# A nanobody interface around a C-terminal leucine

A leucine ends the chain of the target, a DUF493 domain-containing protein from Chitinophaga. In the starting design it lay among side chains from the nanobody's framework and from two of its binding loops, CDR2 and CDR3. Every structure and binding effect described here was computed rather than measured.

Target sequence: MSTNANNANTGADPYENFRALLQKNVSFPCQYTFKFIVKVDDQKHDQVLAVFAGTDAQITENNSSQGKYRSFSVVVPVKDEEEVIRYYKEVSKIESVIML

Starting nanobody: QVQLVESGGGLVQPGGSLRLSCAASGFDFDFRSFPLMGWFRQAPGQGLEAVAAISLKGDIIYYADSVKGRFTISRDNSKNTLYLQMNSLRAEDTAVYYCAAADPESDDNFGVFAYWGQGTLVTVSS

That leucine, target Leu100, was surrounded by binder Phe40, Ala50, Ala53, Tyr62 and Phe113. CDR2 also covered target strand residues Lys35, Ile37, Tyr69 and Ser71, while the framework met helical Phe18, Leu21 and Asn25. Each mutant was made from the running best binder, initially the starting design.

## The strand face and the C-terminal residues

Y62W/F110Y/F113Y exchanged aromatic side chains. Tyr62 in CDR2 had rested on target Lys35, Ile37, Ser71 and Leu100, while Phe110 and Phe113 in CDR3 had met target Ile98 and Leu100, respectively. With these changes, the binder was predicted to bind far less avidly. No reliable complex emerged, but the larger or more polar rings may have fitted poorly around the leucine.

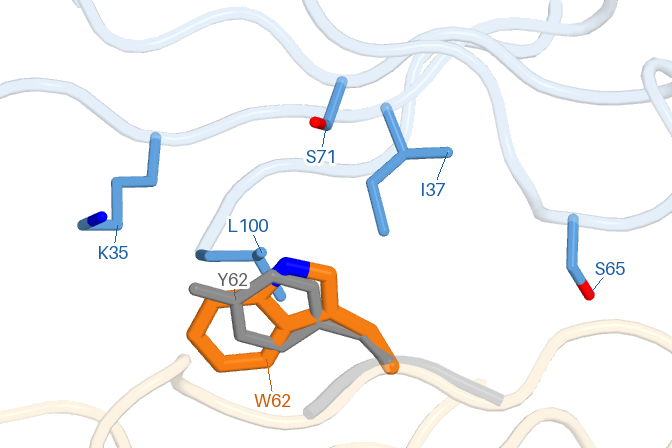
Y62W beside target Lys35, Ile37 and Leu100, with the old side chain gray, the new one orange and target residues blue. Here and below, any dashes link polar atoms that lie close in one sampled model; a bond that most other predictions lack is treated as absent in the text.

In D59M/N109E/G111V/F113D, Asp59 had grazed target Gln66 and Tyr69, and Gly111 target Met99. Asn109 had hydrogen-bonded to the target backbone at Ser92, Ile94 and Ser96, and Phe113 had covered Leu100. This mutant looked like a step backward in the predictions. Its placement was uncertain, though new carboxylates near target Leu100 and the acidic Glu95 were plausible liabilities.

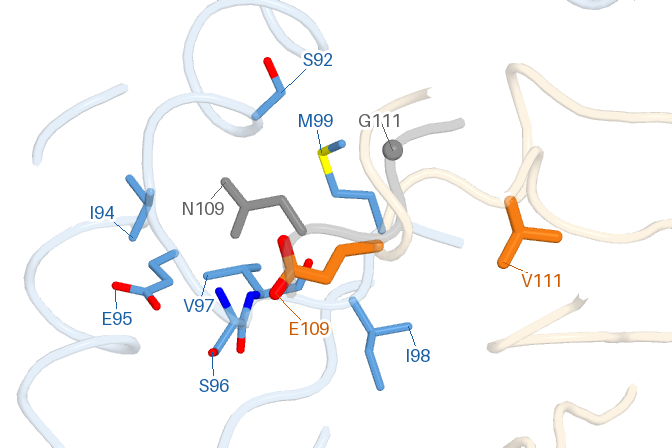
N109E and G111V, laid onto the earlier pose, near target Ser92, Glu95 and Met99.

D59L/F113L/A114F altered Asp59 and Phe113 again, along with Ala114, whose backbone had hydrogen-bonded to target Asn17. The variant behaved in the calculations as a compromised binder. Without a dependable structure, crowding by the new phenyl ring was only one possible cause.

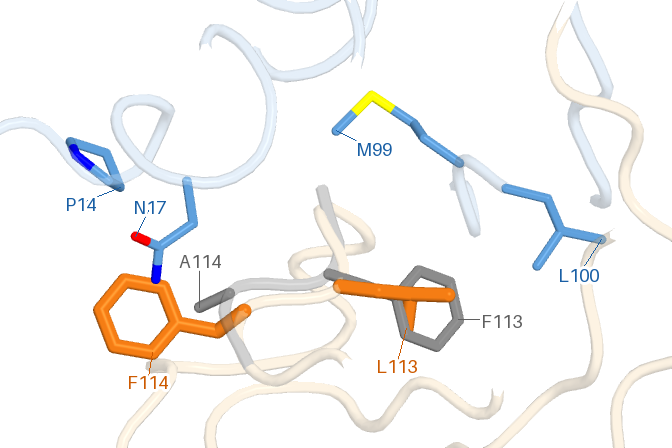
A114F and F113L near target Pro14, Asn17 and Leu100.

I61N/V112T made two side chains more polar. The backbone of Ile61 had bonded to target Ser65, and Val112 had leaned on target Tyr15. Predicted binding, given these changes, dropped sharply, and no clear pose was found. Threonine is shaped like valine, but its hydroxyl may have been unwelcome at a nonpolar contact.

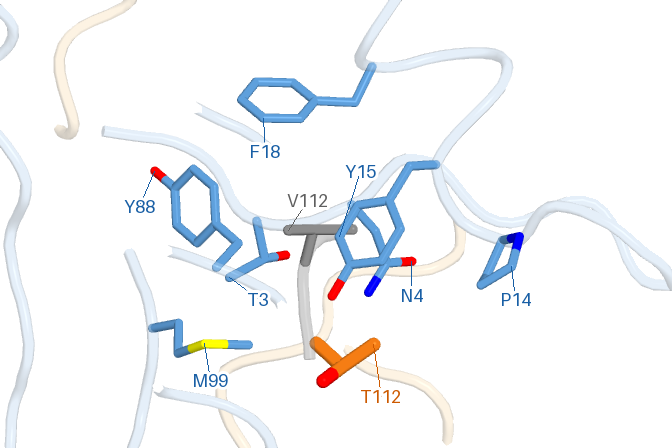
V112T near target Pro14, Tyr15 and Met99.

## CDR3 and the loop around target Glu95

E105R/N109D changed two CDR3 charges. Glu105 had lacked a steady partner, whereas Asn109 had bonded to the target backbone and lain against Glu95. The binder bearing this pair was predicted to stick far better than the running best, and replaced it. The pose shifted: Asp109 kept a backbone bond to target Ser96, and binder Trp116 gained contact with target Asn17. Arg105 had no steady partner, so the contacts did not readily explain so large a gain.

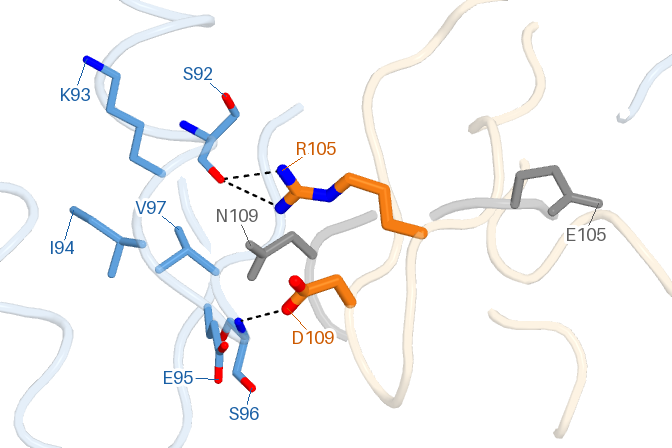
N109D and E105R near target Ser92, Glu95 and Ser96.

D28N/R105L neutralized the new arginine and an aspartate in the CDR1 loop, neither of which had consistently touched the target. With this pair, the binder was expected to bind much less avidly. The pose moved, and neither replacement found a partner. Losing positive charge near an acidic target loop might have mattered, though no direct contact showed this.

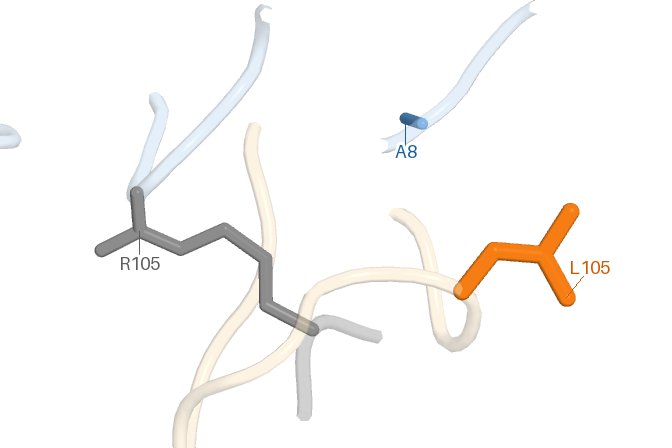
R105L near target Ala8, with the old binder laid onto the new pose.

In F29L/R105T/D108G/V112E, Phe29 and Arg105 had made no stable contact, Asp108 had brushed target Ser96, and Val112 had rested on target Tyr15. The mutant looked like a long step backward in predicted binding and had no trustworthy pose. A charge at the valine's nonpolar contact and the loss of arginine were both candidate causes.

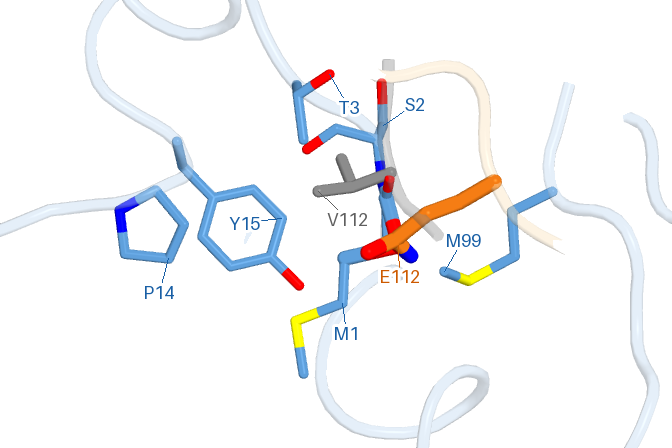
V112E near target Pro14, Tyr15 and Met99.

## The hydrophobic patch at target Ile98 and Leu100

D28H/L36F/Y62W/R105Y introduced new rings. Leu36 had skimmed target Ile98 and Leu100, and Tyr62 had hydrogen-bonded to target Lys35 while covering Ile37 and Leu100; the other two had no regular partners. The variant was computed to be a severely compromised binder, with no settled pose. Tryptophan lacks tyrosine's hydroxyl and may have forfeited the lysine bond, but Arg105 was also lost.

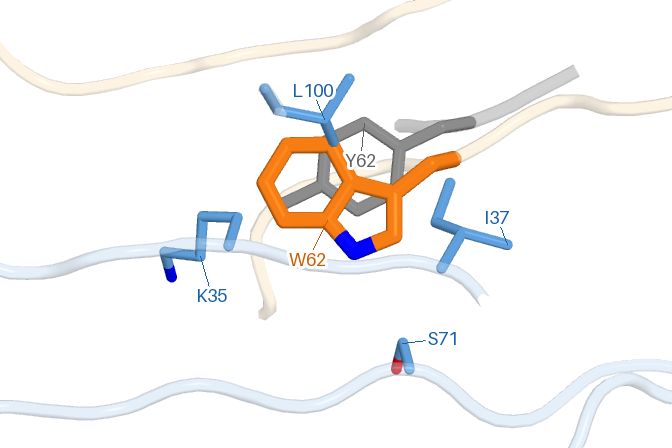
Y62W among target Lys35, Ile37, Ser71 and Leu100.

D103E/F110Y/F113L lengthened the unengaged Asp103 and replaced the phenylalanines lying on target Ile98 and Leu100. Modelled binding rose, and this mutant became the running best. Tyr110 and Leu113 kept those respective contacts, Glu103 just reached target Pro14, and binder Ala53 regained contact with Leu100. The smaller, still hydrophobic leucine may have let the surfaces settle together, although no change was isolated. F110Y and F113L had each appeared in an unsuccessful mutant, so accompanying changes or the background evidently mattered.

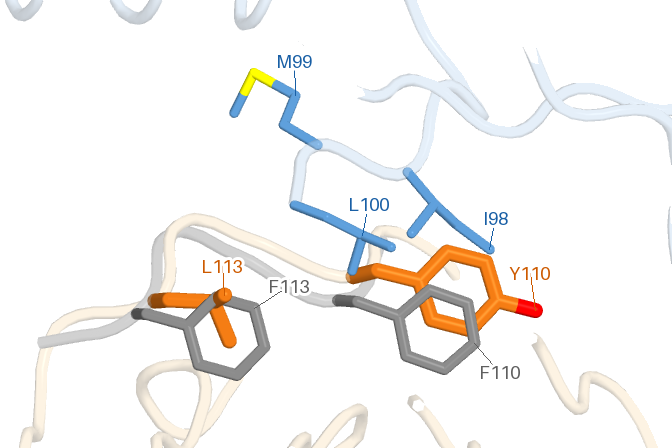
F113L and F110Y beside target Ile98, Met99 and Leu100.

Y62M/E103Y/L113G replaced the tyrosine bonded to target Lys35, the glutamate near target Pro14 and the leucine on target Leu100. This binder was predicted to stick far worse than the running best and could not be placed reliably. Methionine offers neither ring nor hydroxyl, and glycine probably left a cavity beside Leu100.

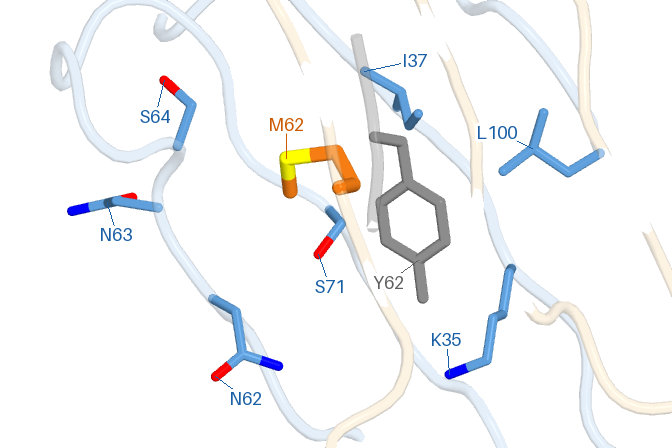
Y62M near target Lys35, Ile37, Ser71 and Leu100.

In A53I/I60L/E103Q, Ala53 had met target Leu100, Ile60 had spanned target Tyr69 and Ile98, and Glu103 had grazed target Pro14. With these changes, the binder was modelled as binding far less avidly. Ile53 still touched Leu100, but in the shifted pose Leu60 lost Ile98, Gln103 had no steady partner, and binder Tyr62 left target Ser71. Extra bulk at 53 or altered branching at 60 may have unseated CDR2.

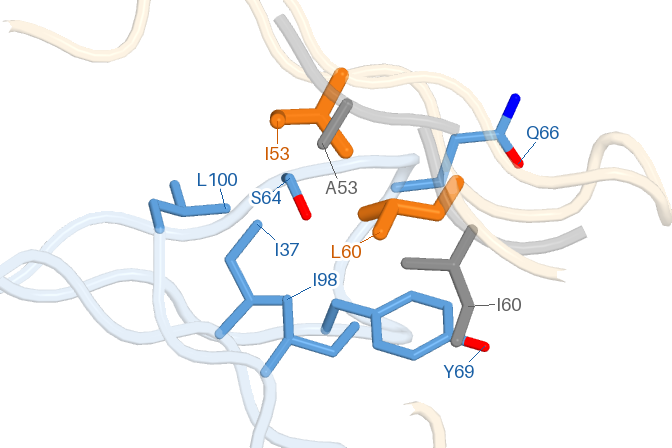
I60L and A53I near target Tyr69, Ile98 and Leu100.

D59W/Y62L/Y115Q changed the strand-covering Tyr62 together with Asp59 and Tyr115, which had lightly touched target Tyr69 and Asn17, respectively. In the predictions, the mutant looked like a major setback. Its geometry was unresolved, but leucine was unlikely to reproduce tyrosine's broad contact and could not supply its hydrogen bond.

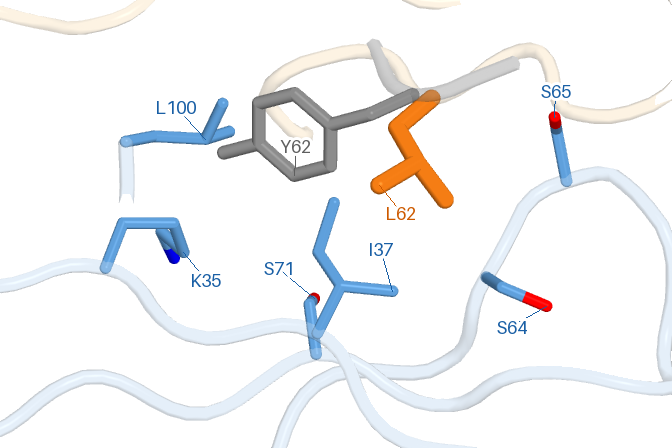
Y62L, laid onto the earlier pose, near target Lys35, Ile37 and Ser71.

L36T/E103D/L113G shortened side chains that had met target Ile98, Pro14 (faintly) and Leu100, respectively. The variant behaved computationally as a badly compromised binder, without a credible pose. Stripping hydrophobic cover from the target's C-terminus seemed a likelier cause than restoring the original aspartate.

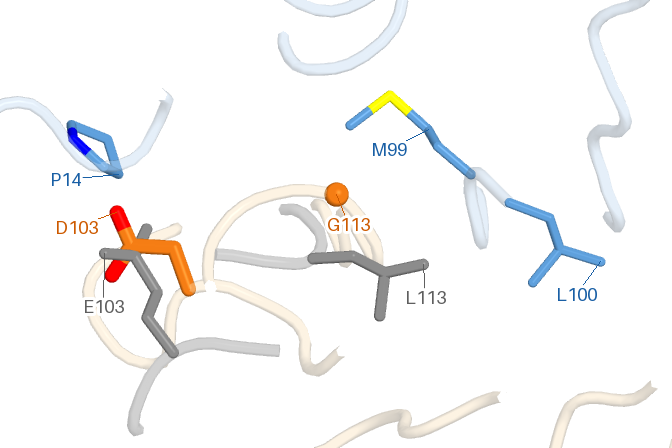
L113G and E103D near target Pro14, Met99 and Leu100.

## CDR1 and the edge at target Pro14 and Tyr15

F34L/K57D altered Phe34 in CDR1 and Lys57 in CDR2, neither in lasting contact with the target. Predicted binding stayed about level, and the changes were not kept. The replacements were equally unengaged, which probably explained why even a charge reversal was tolerated.

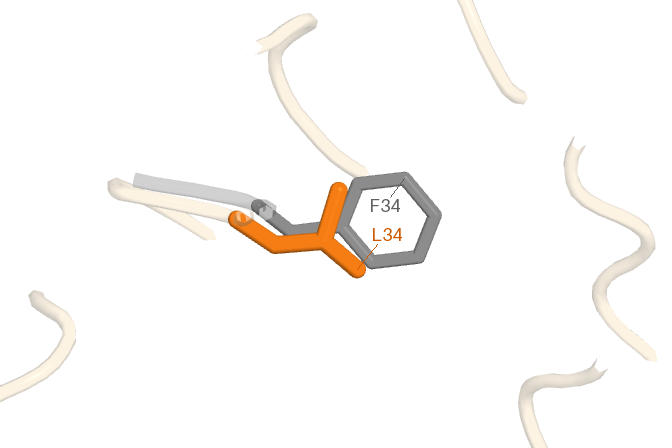
F34L, with no target residue close enough to be drawn.

In L113I/A114L, Leu113 had covered target Leu100, while Ala114 had touched target Pro14 and bonded through its backbone to Asn17. The binder bearing both changes was expected to stick worse than the running best. Ile113 retained Leu100, and Leu114 reached target Pro14 and Tyr15 but lost the Asn17 bond. Added nonpolar contact apparently did not repay that loss or the altered branching at 113.

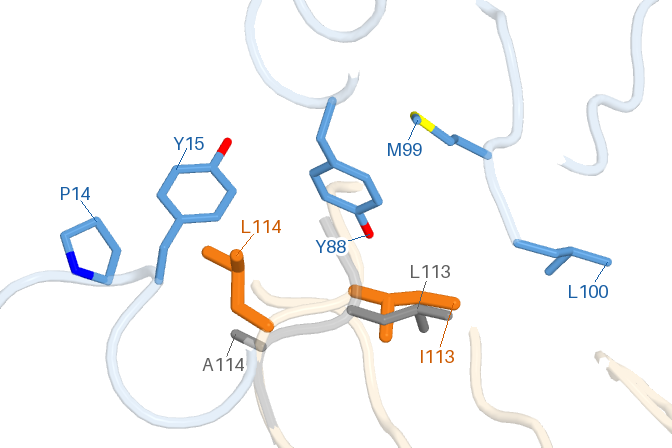
A114L and L113I near target Pro14, Tyr15 and Leu100.

I60Y/D109K/L113G replaced Ile60, on target Tyr69 and Ile98; Asp109, by then without a steady partner; and Leu113, on target Leu100. With these changes, the binder was predicted to bind far less avidly. No firm pose emerged, but every mutant carrying Gly113 had fared similarly, consistent with a need for a side chain there.

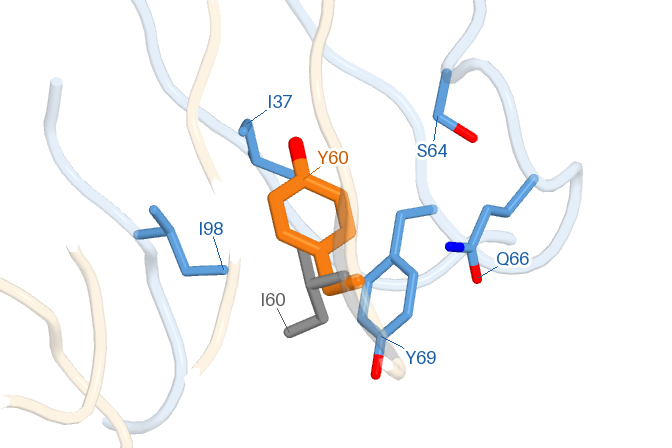
I60Y, laid onto the earlier pose, near target Ile37, Tyr69 and Ile98.

D28T/S33R/P35S/V112P changed three unengaged CDR1 residues and Val112, which had rested on target Pro14 and Tyr15. The mutant looked like an improvement in predicted binding and became the running best. In a shifted pose, Pro112 kept both contacts, Arg33 brushed target Asn7 and Ala8, and Thr28 and Ser35 remained unengaged. Proline may have stiffened CDR3 while preserving a nonpolar surface, though its effect could not be separated from the CDR1 changes.

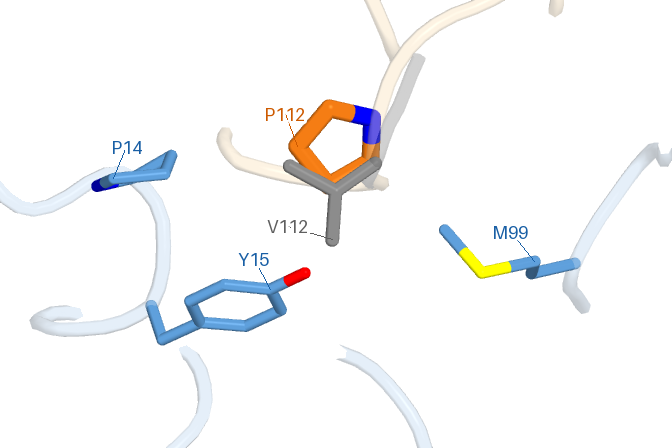
V112P beside target Pro14, Tyr15 and Met99.

## CDR2 against target Lys35 and Ile37

Y62K/A114L replaced the tyrosine on target Lys35, Ile37, Ser71 and Leu100, and the alanine at target Pro14 and Asn17. The variant was modelled as a greatly compromised binder. The pose shifted, and Lys62 kept only Ile37. Leu114 again traded the Asn17 bond for contact with target Tyr15, while binder Pro112 lost both Pro14 and Tyr15. Repulsion between the lysines and displacement of Pro112 by the leucine were plausible causes.

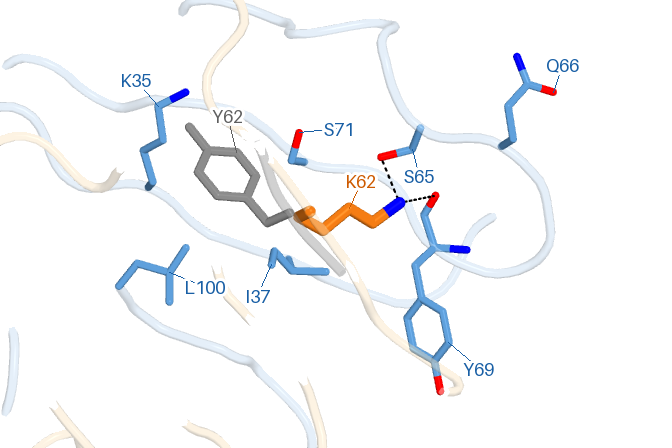
Y62K near target Lys35, Ile37, Ser71 and Leu100.

In F29D/L36D/I60G, Phe29 had lacked a stable partner, Leu36 had touched target Ile98, and Ile60 had bridged target Ile37, Tyr69 and Ile98. Computed binding fell steeply, leaving no convincing pose. Replacing the hydrophobic neighbors of Ile98 with a charge and a gap probably undermined that patch.

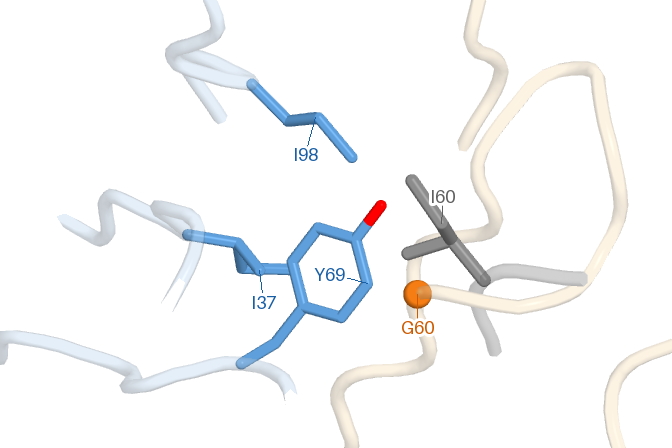
I60G near target Ile37, Tyr69 and Ile98.

## The interface as a whole

The best design overall combined E105R/N109D, D103E/F110Y/F113L and D28T/S33R/P35S/V112P, and was predicted to bind far better than the start, with a confidently modelled interface. In this complex binder Arg105 did find a partner, hydrogen-bonding to target Ser92.

Final nanobody: QVQLVESGGGLVQPGGSLRLSCAASGFTFDFRRFSLMGWFRQAPGQGLEAVAAISLKGDIIYYADSVKGRFTISRDNSKNTLYLQMNSLRAEDTAVYYCAAAEPRSDDDYGPLAYWGQGTLVTVSS

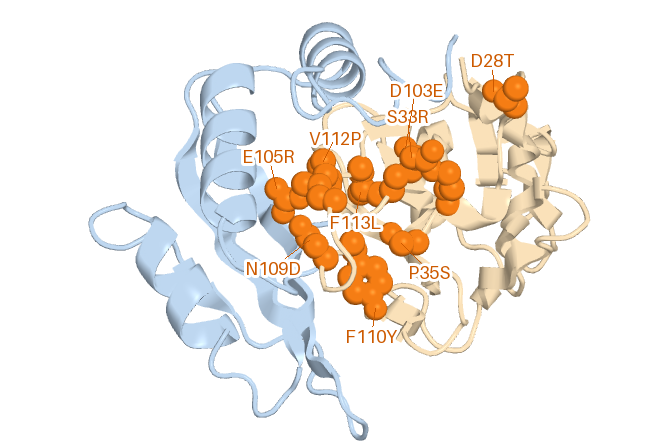
The final complex, with the target pale blue, the binder pale orange and side chains differing from the start as orange spheres.

The predictions favored close hydrophobic cover for the target's C-terminus: binder Phe40, Ala50, Ala53 and Leu113 around Leu100, and binder Leu36, Ile60 and Tyr110 around Ile98. They favored tyrosine at binder position 62, where it covered the strand face and hydrogen-bonded to target Lys35. In CDR3 they preferred arginine at 105, a compact nonpolar residue such as proline at 112, and a small alanine at 114. Framework Gln42, Leu48, Tyr98 and Trp116 held the target helix but were never varied.

The predictions disfavored mutants that replaced Tyr62 or Arg105, enlarged Ala53 or Ala114, made position 36 or 112 polar, put glycine at 60 or 113, or put a charge at 113. Because changes always came in groups, these preferences remained inferences, but together they pointed to well-fitted nonpolar side chains and preserved hydrogen bonds rather than added bulk.